Researcher: The target is a restriction endonuclease type IV Mrr domain-containing protein.

Target sequence: MDWKEFENLIAKIFELNDFKVEKKVIFKDGKRHEIDLVATRFDKIFCVDCKYWGMGRYKKTSLKKAAEKQVERCLKLKEVRKLKQPVYSVIVTLHEEDLIFYGKTVFVPLSKLNSFLNEFEMYEVEPV

Starting nanobody, numbered sequentially rather than by an antibody scheme: EVQLVESGGGLVQAGGSLRLSCVASGISISNLVLAWYRQPPGNERDWVATIVDDLTIYADSVKGRFTVSRDNAKNTLYLQMNSLEPEDTATYYCWDFINRIWGQGTLVTVSS

Structure prediction before any mutation:
Amino acid sequence: MDWKEFENLIAKIFELNDFKVEKKVIFKDGKRHEIDLVATRFDKIFCVDCKYWGMGRYKKTSLKKAAEKQVERCLKLKEVRKLKQPVYSVIVTLHEEDLIFYGKTVFVPLSKLNSFLNEFEMYEVEPV
Amino acid sequence: EVQLVESGGGLVQAGGSLRLSCVASGISISNLVLAWYRQPPGNERDWVATIVDDLTIYADSVKGRFTVSRDNAKNTLYLQMNSLEPEDTATYYCWDFINRIWGQGTLVTVSS
Repeated sequence: MDWKEFENLIAKIFELNDFKVEKKVIFKDGKRHEIDLVATRFDKIFCVDCKYWGMGRYKKTSLKKAAEKQVERCLKLKEVRKLKQPVYSVIVTLHEEDLIFYGKTVFVPLSKLNSFLNEFEMYEVEPV
Repeated sequence: EVQLVESGGGLVQAGGSLRLSCVASGISISNLVLAWYRQPPGNERDWVATIVDDLTIYADSVKGRFTVSRDNAKNTLYLQMNSLEPEDTATYYCWDFINRIWGQGTLVTVSS
């Protein structure tokens, strides 16, 4: 099972939660930006980064960098596309056991992604 | 050491049913991402179904006929196969996305 199959499973979970999913979203704001998945529904949008490699050895600074980078991508997409729905910064991980919240980014284990989406309003996650 | 062992394959008539088992050892299946794949004779492995979190997902070709489930107490993944067709003939494998481990496979033969 390769990285594409990991990404496809994530996309499928979003689709089963009534999102339309775009893969490998590339756009420019003077610089080139790339987002692994953009999941759009009538009420909200997720910008998703897919972390297939293990994150269980993350240093605190690496988590901070990843979270801040994903927020930046989300903000740039929101501006370029003039998105009206709330936009959320998410990183889906393969090896982590629990949700990790850092600033406006949520790190969500693949094994908990469907539950997270179904219970999303309970977490009061702040949009970017 | 994490291992997956499939069983329950065999010969069955078209329209029949089989239940496959995949027993995990060395790890609890409760938080794993697990899948069934099948390899028809002379072909590549095809995805059949995935269980992740509280969600089960099926390939279109088996939807409505196959049901995946798990029993955490027995550390076992199941595939209930109903309304079997000759095209379902394959070696069936369980797959662990997290540890990247295949089982040895169990052969299912559906005769017409």

Modeller: All structures and binding outcomes here are computational estimates, and none has been measured.

Researcher: The first mutant has F97W and I98N in the binder's CDR3. F97 rests against target M1 and L9, while I98 grazes L94 and H95. Is it a tighter or looser binder than the start?

Modeller: Tighter, by prediction, so it becomes the parent sequence. W97 keeps target M1 and L9 and adds E5, F6, Y52 and L94, and the N98 backbone hydrogen-bonds to target H95. Binder W102 gains M1, though binder D53 and D54 lose hydrogen bonds. The larger ring probably fills this mostly hydrophobic patch better, but neither swap can take sole credit.

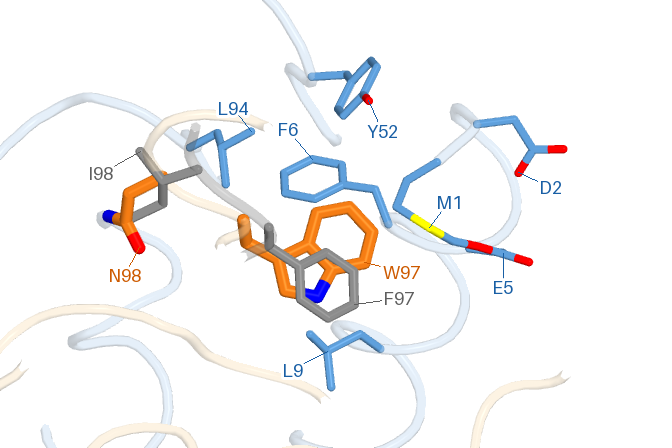
F97W and I98N near target M1, E5, F6, L9, Y52 and L94, with old side chains gray, new ones orange and target residues blue. Throughout, dashed lines are the polar contacts of just the one model drawn; only those that persist from model to model count as bonds in the text.

Researcher: In CDR3, W95 lies against target M1. How does W95V compare with the parent sequence in affinity?

Modeller: It is predicted to fall short. V95 has no stable contact, and binder Y37 and W102 also lose target M1, despite some contacts returning in CDR2. Tryptophan may hold together an aromatic cluster around that methionine.

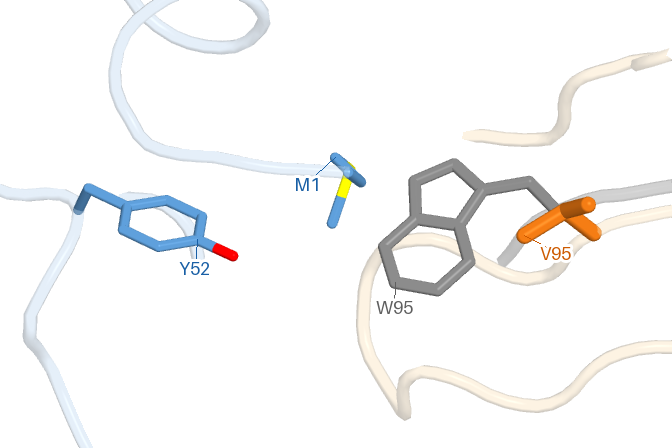
W95V beside target M1 and Y52.

Researcher: V33 in CDR1 sits against target L110 and S111, and D53 in CDR2 now only brushes S111 and S115. How does V33I with D53N look for binding?

Modeller: Promising: predicted binding improves, and both swaps carry forward. I33 keeps the same partners, N53 hydrogen-bonds to the target's S111 backbone, and binder I57 gains target I13. W97 loses target L94, and N98 its bond to H95. A fuller hydrophobic side chain could help, as could an amide that, unlike aspartate, can donate hydrogen bonds.

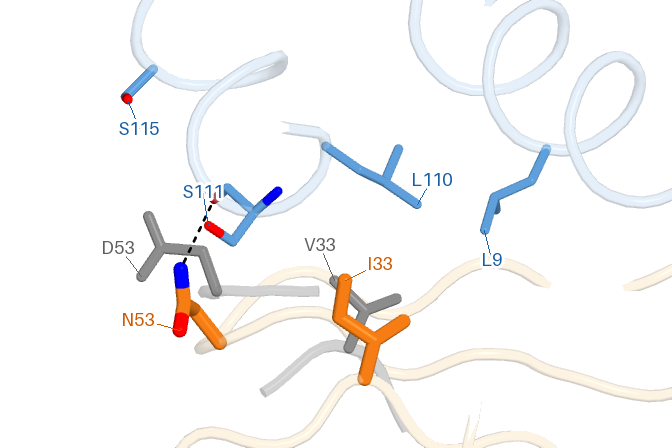
V33I and D53N with target L9, L110, S111 and S115.

Researcher: Binder I33 touches target L110 and S111, and W97 spans target M1, E5, F6, L9 and Y52. Is I33V with W97L deleterious?

Modeller: Yes, severely so in the prediction. V33 retains only target L110, L97 reaches just M1 and L94, and binder I57 and W102 lose target I13 and M1, respectively. Leucine probably cannot cover the surface that a broad, flat indole does, though the shorter residue at 33 may share the blame.

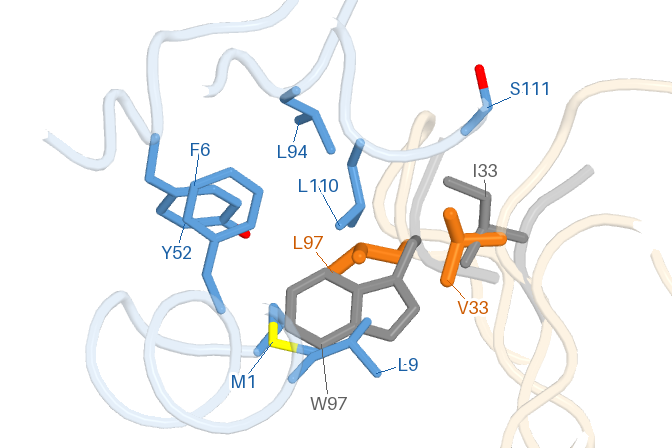
W97L and I33V with target M1, F6, L9, Y52, L94, L110 and S111.

Researcher: Binder N53 bonds to the target's S111 backbone, and N98 skims target H95. Does the mutant with N53D and N98G bind more tightly than the parent sequence?

Modeller: No, its computed binding is weaker. D53 touches target S111 and hydrogen-bonds to S115, binder D54 bonds to target N114, and G98 grazes target M55, while I57 loses target I13. Extra hydrogen bonds are thus no guarantee of improvement. The lost packing, the restored charge or glycine's flexibility might outweigh them.

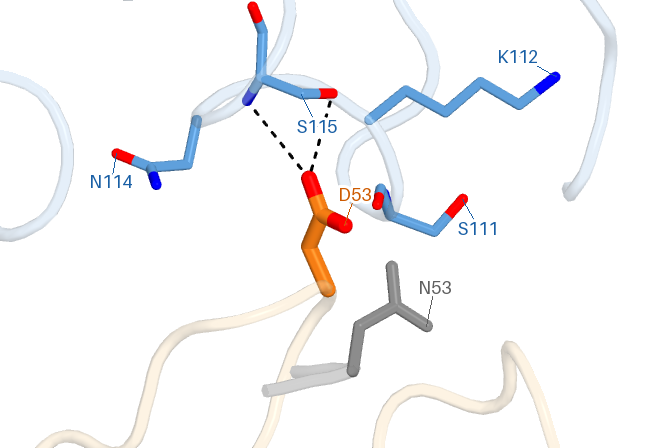
N53D among target S111, K112, N114 and S115.

Researcher: I57 in CDR2 lies along the target's helical K12, I13 and L16, and W97 covers the patch around target M1 and L9. I57T with W97H would impair recognition. True?

Modeller: True, and the predicted loss is large. The mutant has no reliable modelled placement, so its contacts are unknown. Both swaps put smaller, more polar residues where there is hydrophobic packing, which plausibly explains the loss.

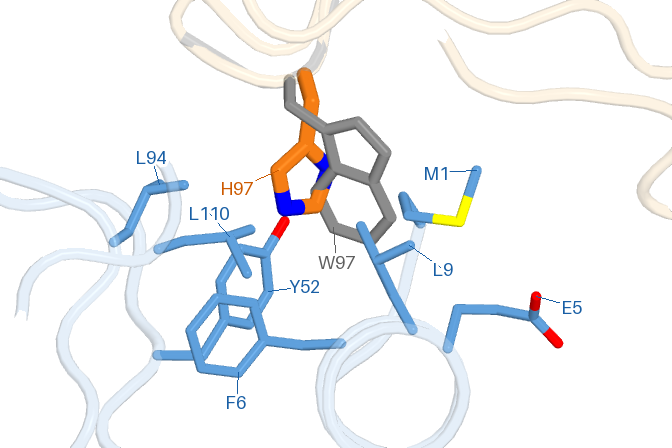
W97H, overlaid on the parent sequence's pose, with target M1, E5, F6, L9 and Y52.

Researcher: V52 in CDR2 contacts target S111. Does V52F make a tighter or looser binder?

Modeller: Much looser, according to the prediction. F52 meets target I13 instead. Binder W97 gains target L94, but in the framework Y37 loses its hydrogen bond to target E5 and W47 its contact with K12. The ring may be too bulky, shifting the binder on the helix.

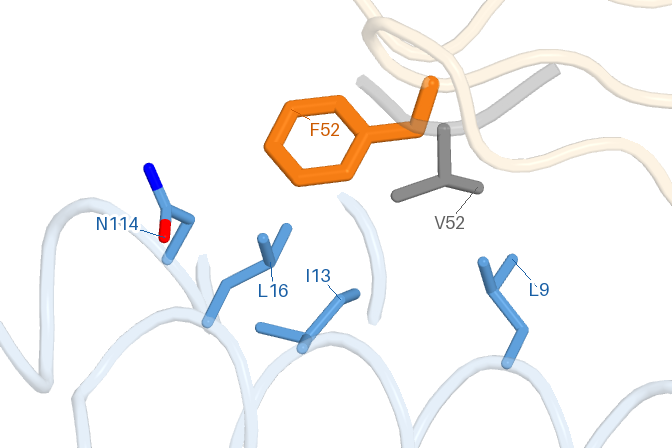
V52F near target L9, I13, L16 and N114, with the old binder overlaid on the new pose.

Researcher: Back at binder W95, which leans on target M1, how does W95I compare with the parent sequence?

Modeller: Its expected affinity falls far short. I95 hardly reaches M1, and W97 loses target Y52, although binder Y37 gains packing against target E5. Like valine, isoleucine is hydrophobic yet seems to lack the reach and flat face this position needs.

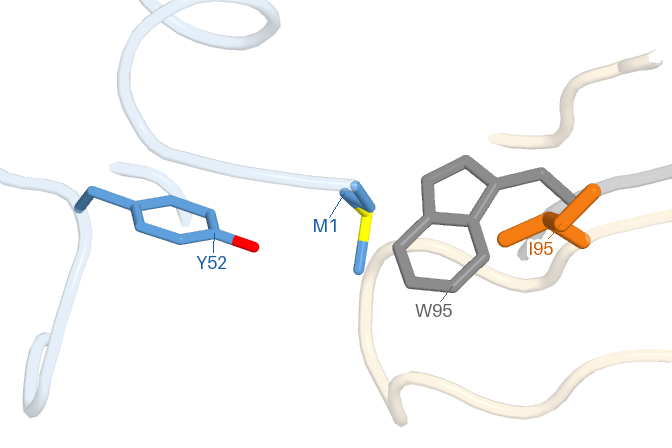
W95I beside target M1 and Y52.

Researcher: L55 in CDR2 touches target L16 and N114, and W97 occupies its patch around target M1, F6 and L9. How does L55N with W97R look?

Modeller: Very poor: predicted binding deteriorates sharply, and no dependable bound arrangement emerges. Arginine would bring charge into a largely nonpolar site, and asparagine would give up leucine's hydrophobic surface. Either could be responsible.

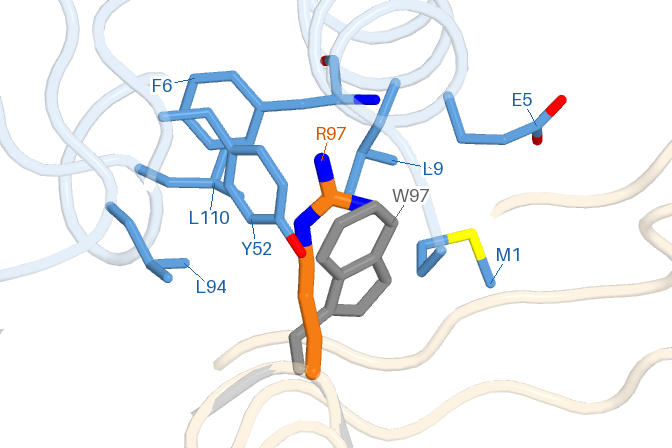
W97R, placed on the parent sequence's pose, with target M1, E5, F6, L9 and Y52.

Researcher: Binder V52 still rests on target S111. Is V52I deleterious to binding?

Modeller: No, it is predicted to be advantageous, and it joins the parent sequence. I52 still contacts S111, while binder L55 loses target L16, so the contacts don't explain the gain. Perhaps one more carbon improves the fit where phenylalanine is too much.

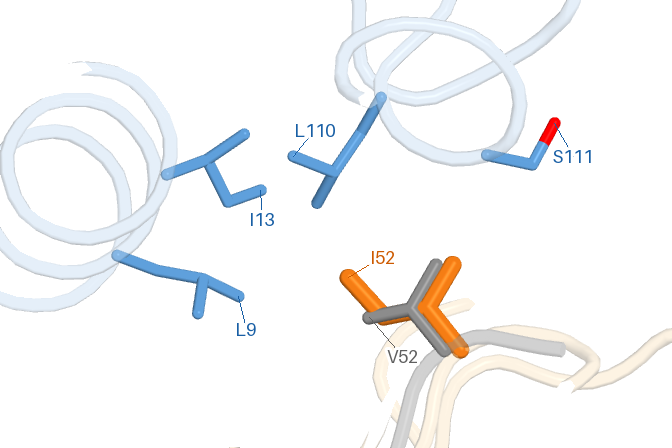
V52I with target L9, I13, L110 and S111.

Researcher: R100 in CDR3 hydrogen-bonds to the backbone of target Y52 and G54 and lies against Y52 and M55. Does R100S bind more tightly?

Modeller: No, predicted binding is essentially unchanged, and the parent sequence keeps R100. S100 only brushes target Y52. Arginine's contacts may earn little more than it costs to desolvate and immobilize such a long, charged side chain.

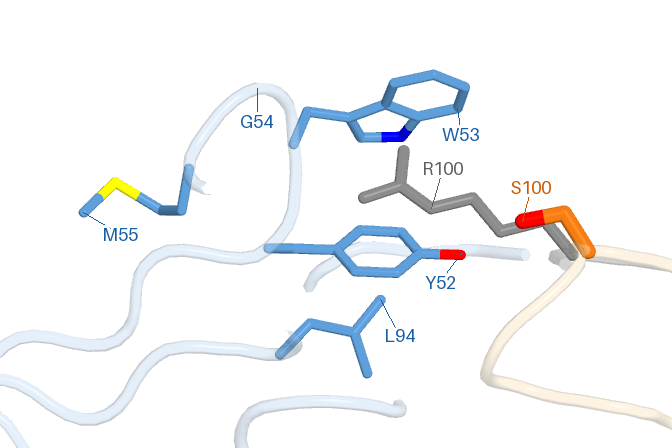
R100S near target Y52, W53, G54 and M55.

Researcher: I29 in CDR1 has no lasting target contact, while R100 holds target Y52, G54 and M55. Would it be true that I29L with R100S impairs recognition?

Modeller: Not true; modelled recognition stays steady, and neither swap is kept. L29 finds no stable partner and S100 just skims target Y52, again suggesting that arginine's contacts are dispensable.

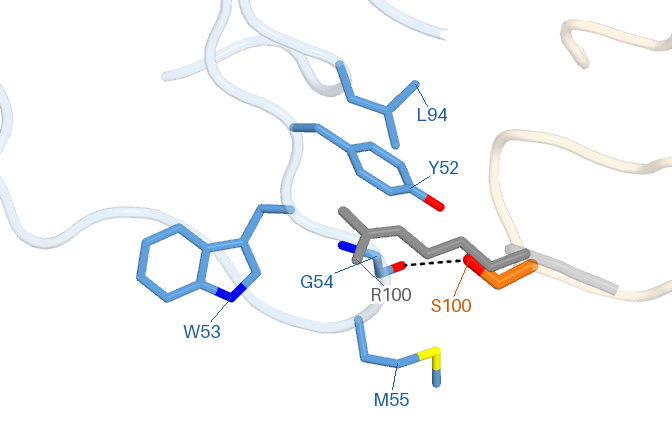
R100S, from the mutant also carrying I29L, with target Y52, G54 and M55.

Researcher: T50 in CDR2 presses against target L9. Is T50A tighter or looser than the parent sequence?

Modeller: Looser, in the prediction. A50 scarcely reaches L9, so the loss probably comes from trimming away the branched side chain that fits against this helical leucine.

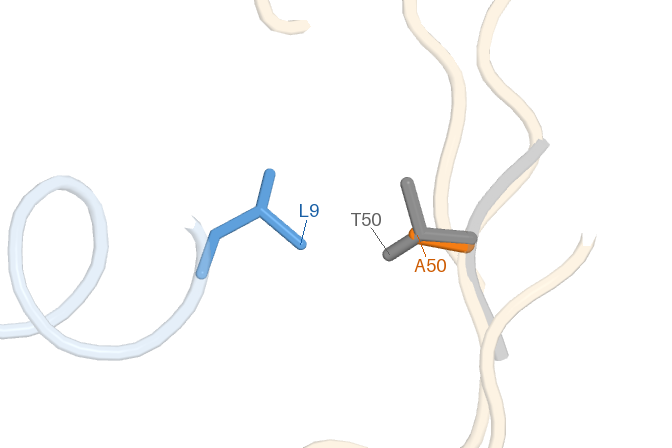
T50A beside target L9.

Researcher: S28 in CDR1 makes no consistent target contact, and R100 engages the target loop at Y52, G54 and M55. How does S28T with R100S compare in affinity?

Modeller: It is expected to match the parent sequence closely, and is not carried forward. T28 gains no stable contact, and S100 again grazes target Y52. An added methyl group outside the interface presumably has little to act on.

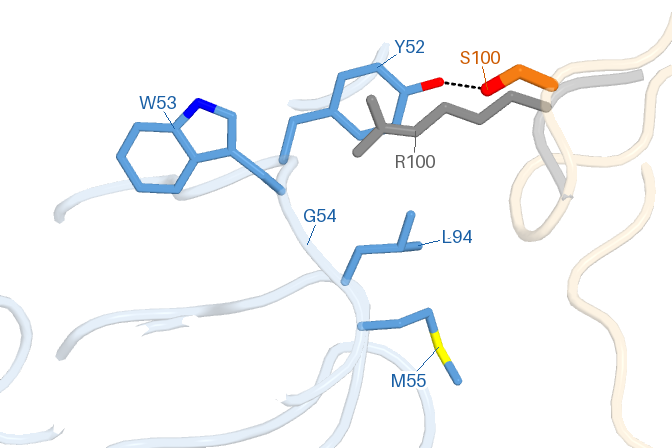
R100S, from the mutant also carrying S28T, with target Y52, G54 and M55.

Researcher: Binder N53 bonds to the target backbone at S111, and R100 does so at Y52 and G54. How does N53D with R100G look?

Modeller: Poor, with a large drop in computed binding. Neither new residue keeps a steady hold on the target. N53D also appears in an earlier weakened mutant, and glycine may loosen CDR3 in a way serine does not, but their shares cannot be separated.

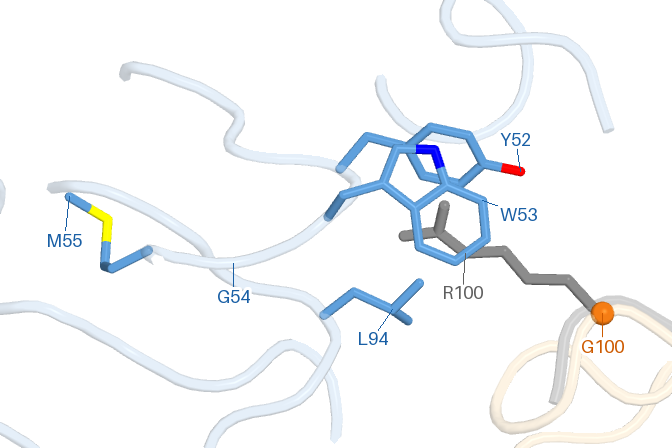
R100G near target Y52, W53, G54 and M55.

Researcher: Binder I33 meets target L110 and S111, and W97 now covers target M1, E5, F6, L9, Y52 and L94. Is I33H with W97E deleterious?

Modeller: Yes, it is predicted to be strongly deleterious, with no trustworthy placement on the target. Glutamate would put a negative charge among hydrophobic residues and near target E5, and histidine may suit L110 less well than isoleucine does. Both explanations are inferences.

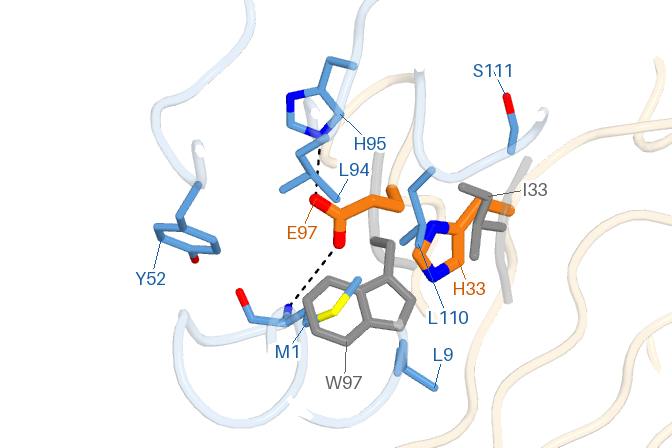
W97E and I33H with target M1, L9, Y52, L94, L110 and S111.

Researcher: Binder I29 has no regular partner on the target. Does I29L alone bind more tightly?

Modeller: No, computed binding is about the same, so I29 stays. L29 likewise makes no stable contact, consistent with a conservative swap outside the interface.

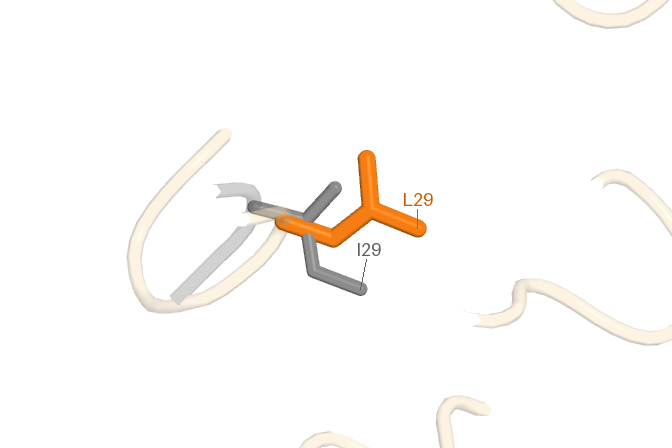
I29L, with no target residue close enough to draw.

Researcher: Y58 in CDR2 lightly touches target K12, and R100 lies on the target's Y52, G54 and M55. Y58K with R100N would impair recognition. True?

Modeller: True, predicted recognition suffers greatly, and the mutant cannot be positioned with confidence. Lysine might be repelled by target K12, or the tyrosine might support CDR2's shape. The tolerance of serine at 100 points toward Y58K, but asparagine there is untested alone.

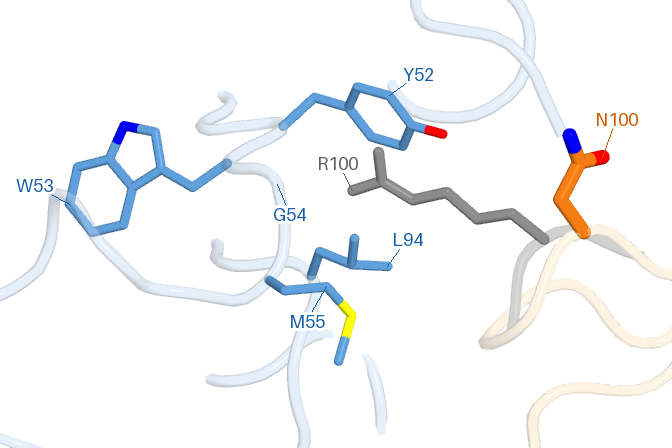
R100N near target Y52, W53, G54 and M55.

Researcher: Which design comes out best overall?

Modeller: The one carrying V33I, V52I, D53N, F97W and I98N. It is predicted to bind far better than the start, with a confidently modelled interface.

Final sequence: EVQLVESGGGLVQAGGSLRLSCVASGISISNLILAWYRQPPGNERDWVATIINDLTIYADSVKGRFTVSRDNAKNTLYLQMNSLEPEDTATYYCWDWNNRIWGQGTLVTVSS

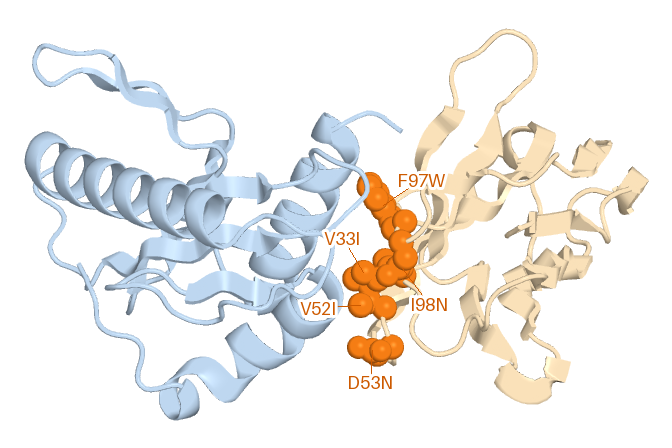
The final complex, with the target pale blue, the binder pale orange and side chains that differ from the start as orange spheres.

Researcher: What does this target want from a binder?

Modeller: The predictions favor large aromatics around target M1. Binder W95 sits there with Y37 and W102, while W97 extends across target F6, L9, Y52 and L94. Single swaps support W95 directly. Every mutant replacing W97 fares far worse, though each has a second swap.

Along the target's helices, they favor closely sized side chains: binder T50 on target L9, I57 on K12, I13 and L16, I33 on L110 and S111, and I52 on S111. Neutral N53, bonded to the target's S111 backbone, appears preferable to aspartate. The evidence for 33, 53 and 57 comes only from paired swaps.

They argue against shrinking binder positions 50 or 95, placing phenylalanine at 52, and probably putting smaller or charged residues at 97 or lysine at 58. Conservative swaps at 28 and 29 change little, as does serine at 100, despite the contacts that arginine makes there.